Interviewer: A glycine sits within a helix of our target, a DUF721 domain-containing protein, leaving a gap among larger side chains.

The target sequence is: MQHISRAIEKFLRKSGLEKGVAQQKALFVWSNVVGEKVAENTEAEKVDHGVLMVKTSTPAWRQELQLQKKDIIKKLNKELRKKVIKDIRFL

The starting minibinder, with two helices, is: SLARKARNLRSFAAFQNQMMAEGLAFIRKDLEREGASEEEIQEEKQAYQEKLNDKMRPEFEMIEAQ

In silico complex, binder last:
Amino acid sequence: MQHISRAIEKFLRKSGLEKGVAQQKALFVWSNVVGEKVAENTEAEKVDHGVLMVKTSTPAWRQELQLQKKDIIKKLNKELRKKVIKDIRFL
Amino acid sequence: SLARKARNLRSFAAFQNQMMAEGLAFIRKDLEREGASEEEIQEEKQAYQEKLNDKMRPEFEMIEAQ
């Protein structure tokens, strides 16, 4: 019993699982945060070390969303109830 | 949209699969170092699988509800 529990605990501490789950959830809440019109023209693809990678359909959408970046990050972290998104890279 | 939901489910499933593989490998290595039997290793691996699945299930349910 004792050493069985310790192996799982060691991995959970080392892996950063809780933070990783929260970061992955950013992909799911993207459309809620930015609204349907923006969501139809973007694709939140992945999160890497707190940076959300978002593909845009046109350079115009990329430019517009760059102007809103700080507000979007604030809304994302509020929706996630945890400050896990540090930046957004629009592609 | 349904396509976006499907993509999000696949991404989260991939994350879970990665955490499963890493956790199972870590557990075997850690317990082998401690001299655990194969039965003890399998028990701990099963316990981890259940714990990870239980932890991830609410997140999948939240995505499905969107």

What kind of evidence do we have?

Designer: Every structure and binding outcome here is computed, not measured. Each round mutates the reference, the best binder so far.

Interviewer: What happens with E44D/K55Y/E59L?

Designer: Predicted affinity holds level, so the reference stays. Binder Asp44 trades packing for a hydrogen bond to target Ser5. Salt bridges to target Glu18 and Lys25 give way to a hydrogen bond and nonpolar contact, which may compensate.

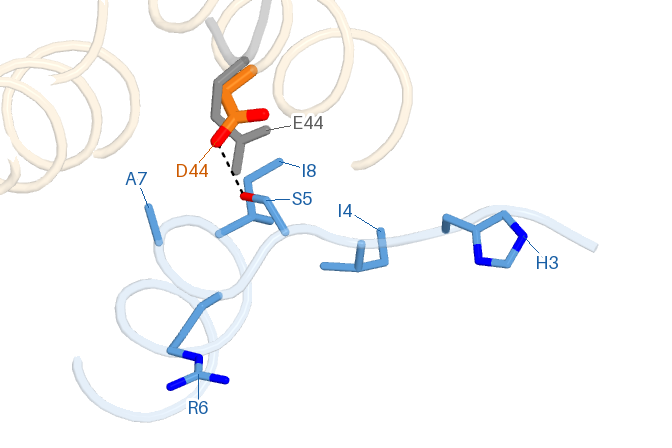
E44D near target Ile4, Ser5 and Ile8, with the old side chain gray, the new orange and the target blue. Dashes in these pictures mark polar contacts in a single prediction; a bond that most other predictions lack is treated as absent in the text.

Interviewer: And E22R/L31A/E44Q?

Designer: The set is computed to be neutral. Binder Arg22 still lies against target Phe11, while Ala31 leaves target Ala7 and Gln44 only grazes it, suggesting some tolerance there.

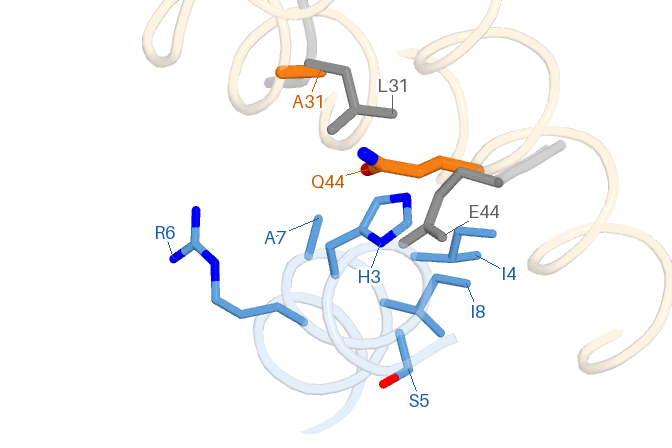
E44Q and L31A near target Ala7 and Ile8.

Interviewer: What about R4V/E44R/E59D?

Designer: Predicted affinity decreases sharply. The old residues touched target Ala39, Ile8 and Lys25, among others. The mutant cannot be placed reliably, so the cause is unclear.

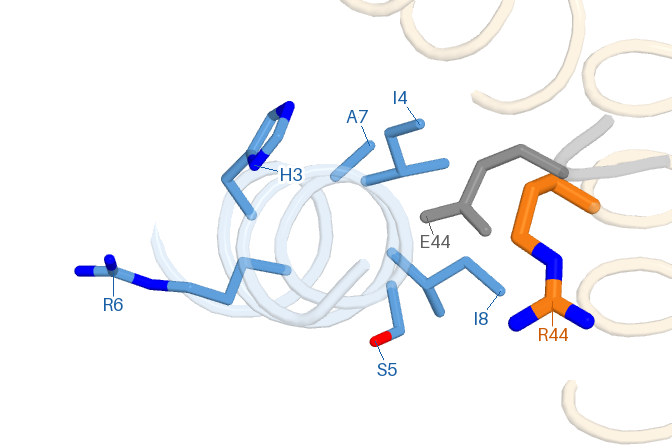
E44R near target Ile4, Ala7 and Ile8.

Interviewer: How does E34F/I63P fare?

Designer: Predicted affinity is about unchanged. Binder position 34 only brushes target Lys10 either way. Pro63 loses target Phe28 and the bridge to target Lys25 disappears, but new packing, including binder Leu9 on Phe28, may offset that.

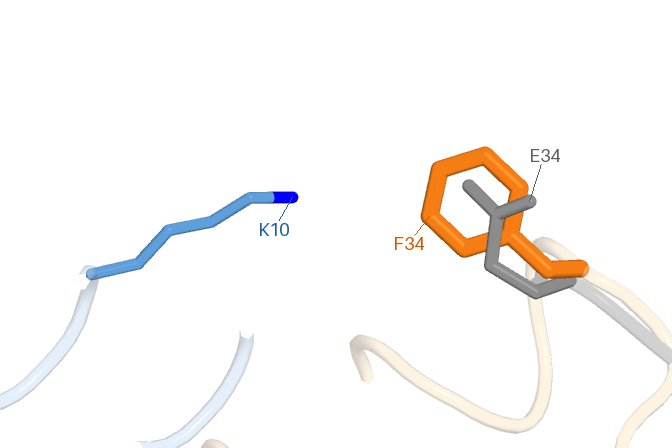
E34F near target Lys10, with the old binder overlaid on the new pose.

Interviewer: And R7G/F15L/I63V?

Designer: That is computed to be strongly unfavorable, with no dependable binding geometry. It removes binder Arg7, which paired with target Glu43, and shrinks the side chains covering target Gly20 and Phe28. Any of these could matter.

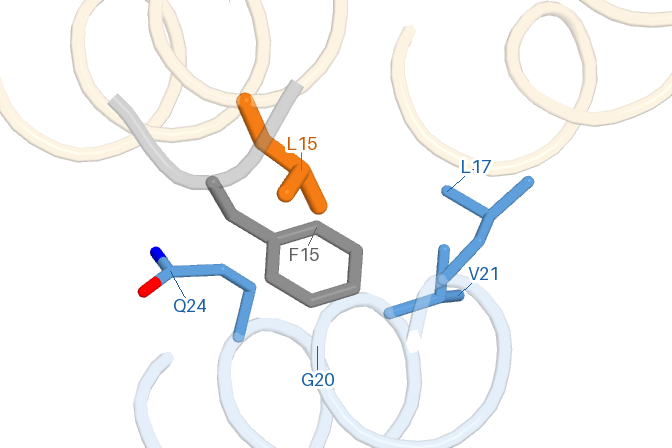
F15L near target Leu17, Gly20, Val21 and Gln24.

Interviewer: What does F12L/D30E/E44D do?

Designer: Predicted affinity increases, making this the reference. Binder Leu12 keeps target Gln24 and adds Phe28, Glu30 preserves the bridge to target Lys10, and Asp44 hydrogen-bonds to target Ser5. The added nonpolar contact may help, but no mutation is isolated.

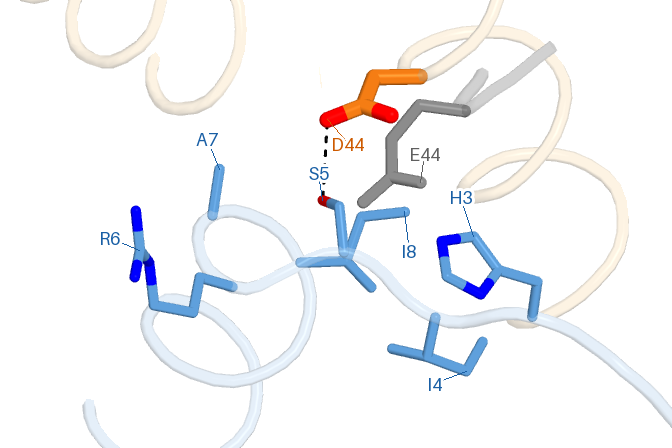
E44D beside target Ile4, Ser5 and Ile8.

Interviewer: And R7Y/E30R/L31F?

Designer: Predicted affinity decreases greatly, and the binder's placement becomes uncertain. The salt-bridge partners of target Glu43 and Lys10 are both replaced, and binder Arg30 plausibly repels that lysine.

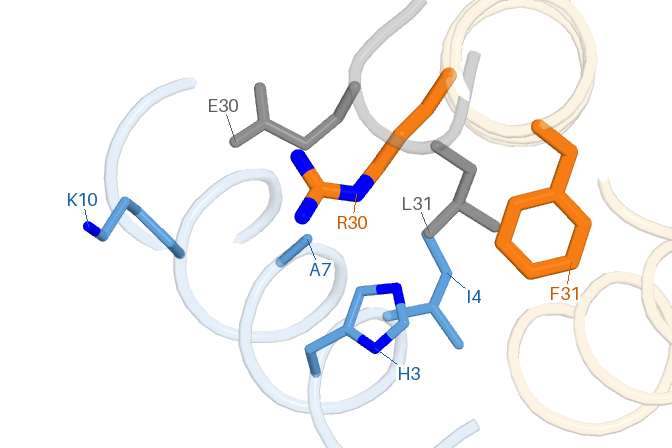
E30R and L31F near target Ala7 and Lys10.

Interviewer: What comes of E22K/I27R/M62I?

Designer: There is little change in predicted affinity. Binder Arg27 keeps target Ile8 and adds Phe11, which binder Lys22 releases. Ile62 leaves target Lys25 and the bridge to target Lys10 goes, perhaps balanced by new contacts from the binder's second helix.

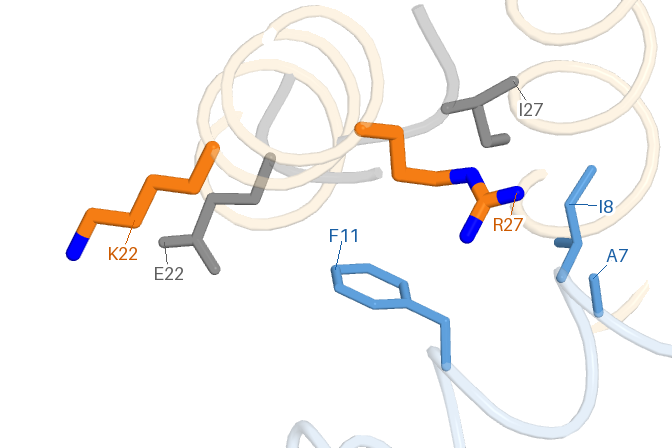
I27R and E22K near target Ile8 and Phe11.

Interviewer: And F15L/F26I/I63V?

Designer: It is computed to be highly unfavorable, with no trustworthy pose. Side chains over target Gly20, Phe11 and Phe28 all shrink, so lost nonpolar coverage is a reasonable guess.

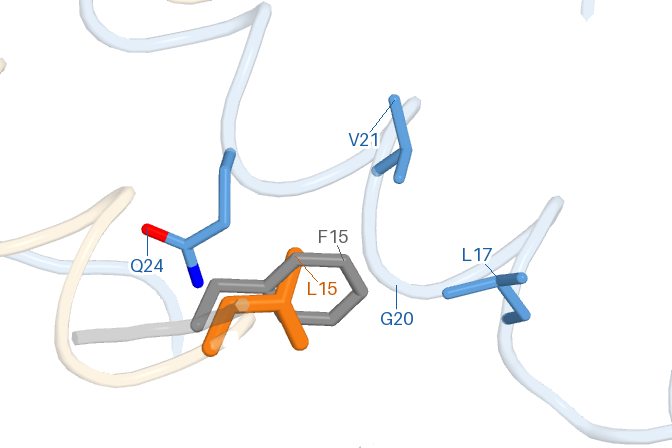
F15L beside target Leu17, Gly20, Val21 and Gln24.

Interviewer: How about Y48F/E59L/I63L?

Designer: Predicted affinity stays similar. Binder Phe48 still covers target Ile8 and Phe11, so the hydroxyl seems dispensable. Leu59 keeps its packing without the bridge to target Lys25, and Leu63 retains target Phe28.

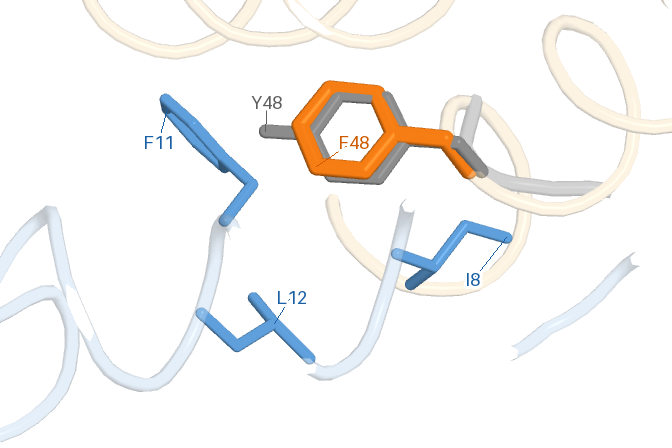
Y48F near target Ile8, Phe11 and Leu12.

Interviewer: And L9F/M62E/I63L?

Designer: This is computed to be favorable and becomes the reference. Binder Glu62 replaces methionine's packing against target Lys25 with a salt bridge. Leu63 keeps target Phe28, and position 9 still has no lasting contact. The charge pair is a plausible, unproven cause.

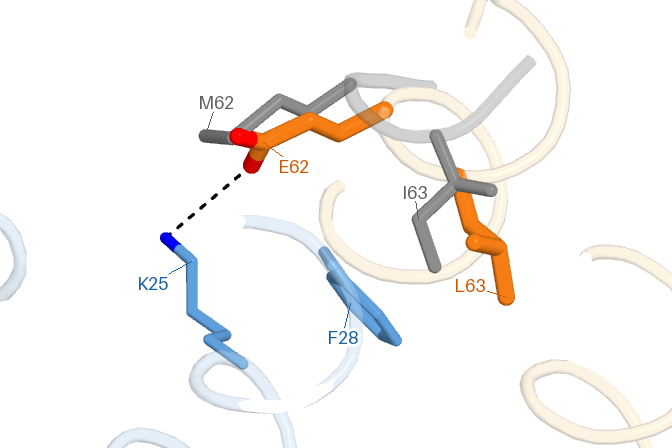
M62E and I63L near target Lys25 and Phe28.

Interviewer: What happens with R7P/F15Y/K55I?

Designer: Predicted affinity decreases steeply. Binder Tyr15 retains the ring's contacts and hydrogen-bonds to target Leu17's backbone, but the bridges to target Glu43 and Glu18 vanish. Proline may also distort the binder's first helix.

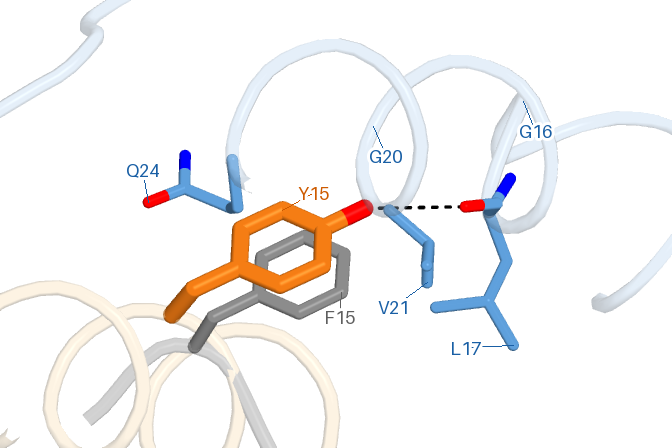
F15Y near target Leu17, Gly20, Val21 and Gln24.

Interviewer: And N8F/M19Q/E30L?

Designer: The combination is computed to be very unfavorable. Binder Phe8 meets target Gln24, Lys25 and Phe28, while binder Leu12 loses Phe28, possibly through crowding. Polar Gln19 scarcely reaches target Leu17, and Leu30 cannot pair with target Lys10.

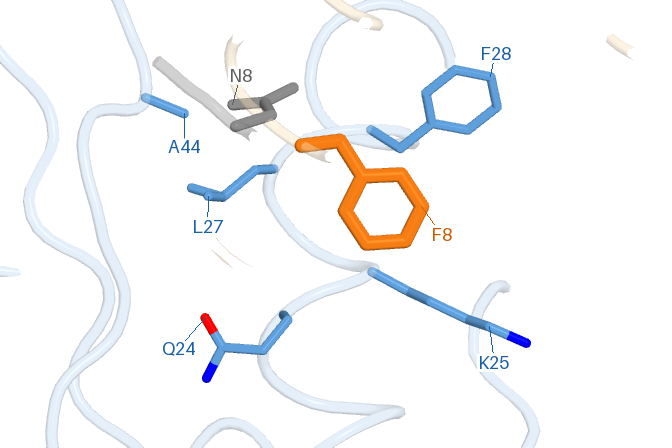
N8F near target Gln24, Lys25 and Phe28.

Interviewer: How does S11R/E59V fare?

Designer: Predicted affinity increases, and both mutations carry forward. Where binder Ser11 hydrogen-bonded to target Gln24, the longer, positive Arg11 reaches target Glu43 and the backbone of Ala44. Val59 exchanges a salt bridge for packing against target Lys25 and Phe28. Either could contribute.

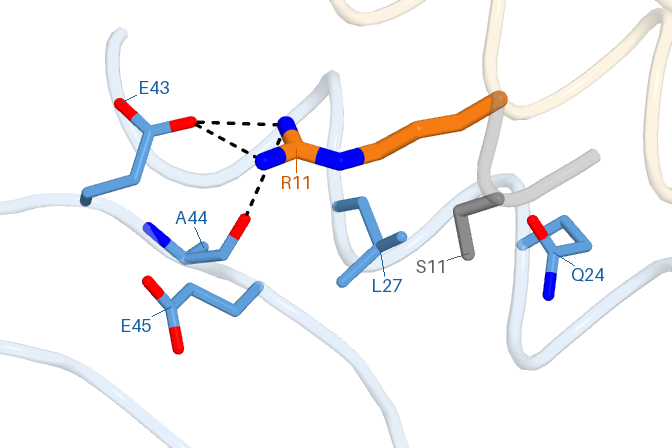
S11R near target Gln24, Glu43 and Ala44.

Interviewer: And R11T/F26I/A36L?

Designer: A large decrease in predicted affinity follows. Binder Thr11 touches target Leu27 but gives up arginine's bonds to the strand, and Ile26 keeps target Phe11 but loses Lys10. Leu36's new contact with target His3 apparently cannot compensate.

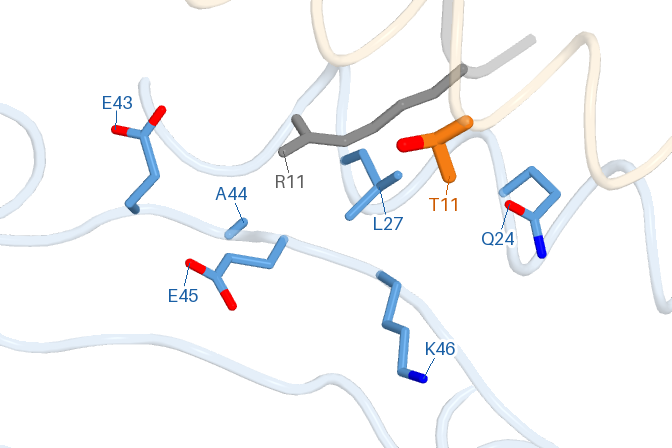
R11T near target Leu27, Glu43 and Ala44.

Interviewer: What about R11H/E62Q/Q66S?

Designer: That is computed to be unfavorable. Binder His11 finds target Leu27 and the backbone of Glu45, but neither it nor Gln62 keeps its predecessor's salt bridge. Ser66 also leaves target Phe28. Lost charge pairing may explain it.

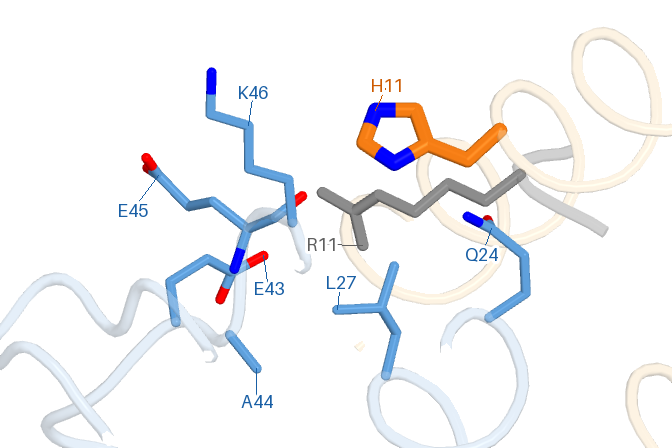
R11H near target Leu27, Glu43 and Glu45.

Interviewer: And F15L/E40K?

Designer: Predicted affinity decreases. Binder Leu15 covers target Gly20 and Val21 but no longer Leu17 or Gln24, and Lys40 loses target Ile4. Every round containing F15L fares worse, which suggests the ring matters, although other mutations always accompany it.

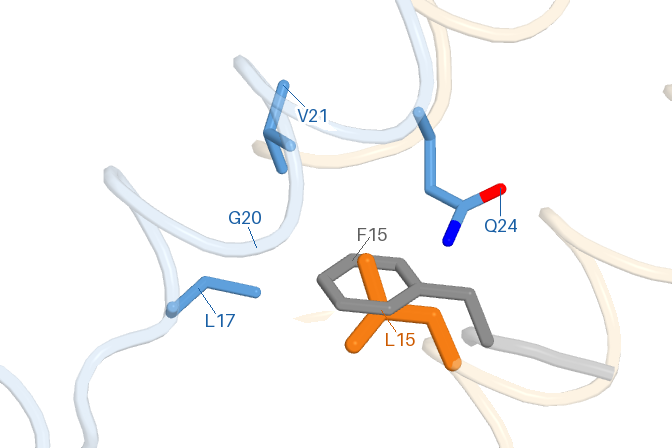
F15L with target Leu17, Gly20, Val21 and Gln24.

Interviewer: What does S1K/N8F do?

Designer: It is computed to be strongly unfavorable. Binder position 1 loses only a glancing touch on target Glu36, while Phe8 keeps target Phe28 and adds Leu27. These contacts don't explain the drop.

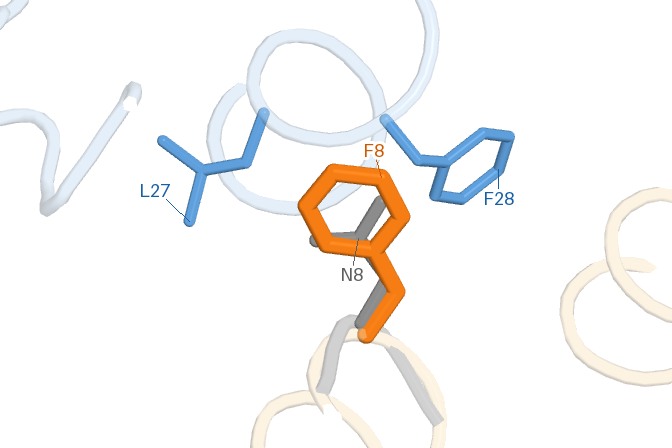
N8F near target Leu27 and Phe28.

Interviewer: And F15Y/D44E/K51F?

Designer: Predicted affinity hardly moves, so the reference stands. Binder Tyr15 covers the same patch as phenylalanine, Glu44 swaps packing for a hydrogen bond to target Ser5, and Phe51 keeps target Leu12 while adding Ile4. Either ring appears acceptable at position 15.

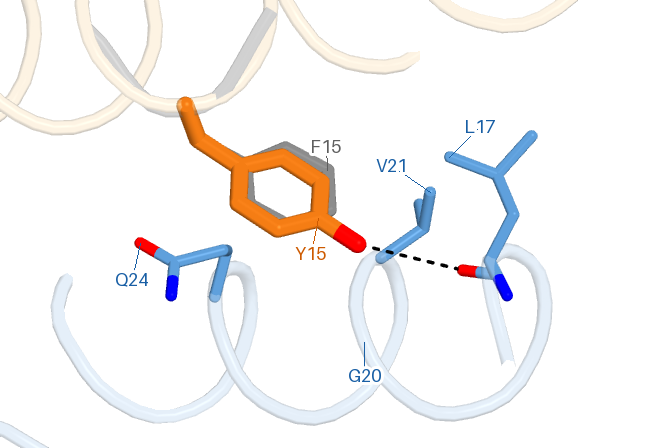
F15Y beside target Leu17, Gly20, Val21 and Gln24.

Interviewer: Which design is best overall?

Designer: The one combining F12L/D30E/E44D, L9F/M62E/I63L and S11R/E59V. Its predicted affinity is far above the starting design's, and its interface is modelled with confidence.

Its sequence is: SLARKARNFRRLAAFQNQMMAEGLAFIRKELEREGASEEEIQEDKQAYQEKLNDKMRPVFEELEAQ

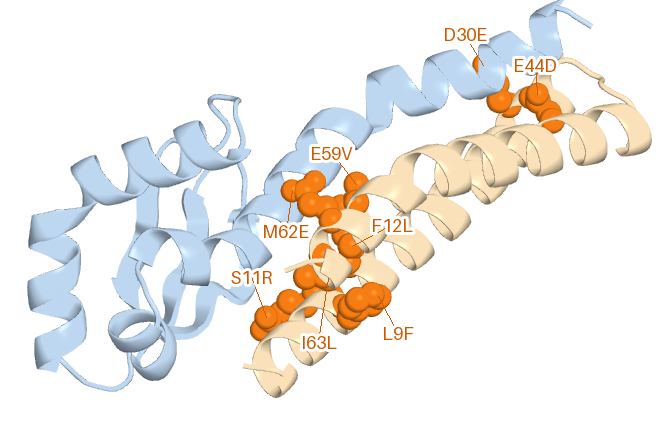
The final complex, with the target pale blue, the binder pale orange and the mutated side chains as orange spheres.

Interviewer: What does this target want from a binder?

Designer: Because the mutations come in groups, each preference is an inference. The predictions favor an aromatic ring at binder position 15, lying over target Gly20 and reaching Leu17, Val21 and Gln24. They also favor nonpolar cover on either side: binder Phe26 and an aromatic residue at 48 against target Phe11, Met19 against target Leu17, and Val59 and Leu63 against target Phe28.

Around that core, they favor complementary charges, with binder arginines at 7 and 11 facing target Glu43, and glutamates at 30 and 62 facing target Lys10 and Lys25. Binder positions 22 and 34 seem tolerant, as does 44 among aspartate, glutamate and glutamine.

The predictions argue against leucine at binder position 15, isoleucine at 26, phenylalanine in place of Asn8, replacing Arg7 or Arg11, and removing the negative charge at 30.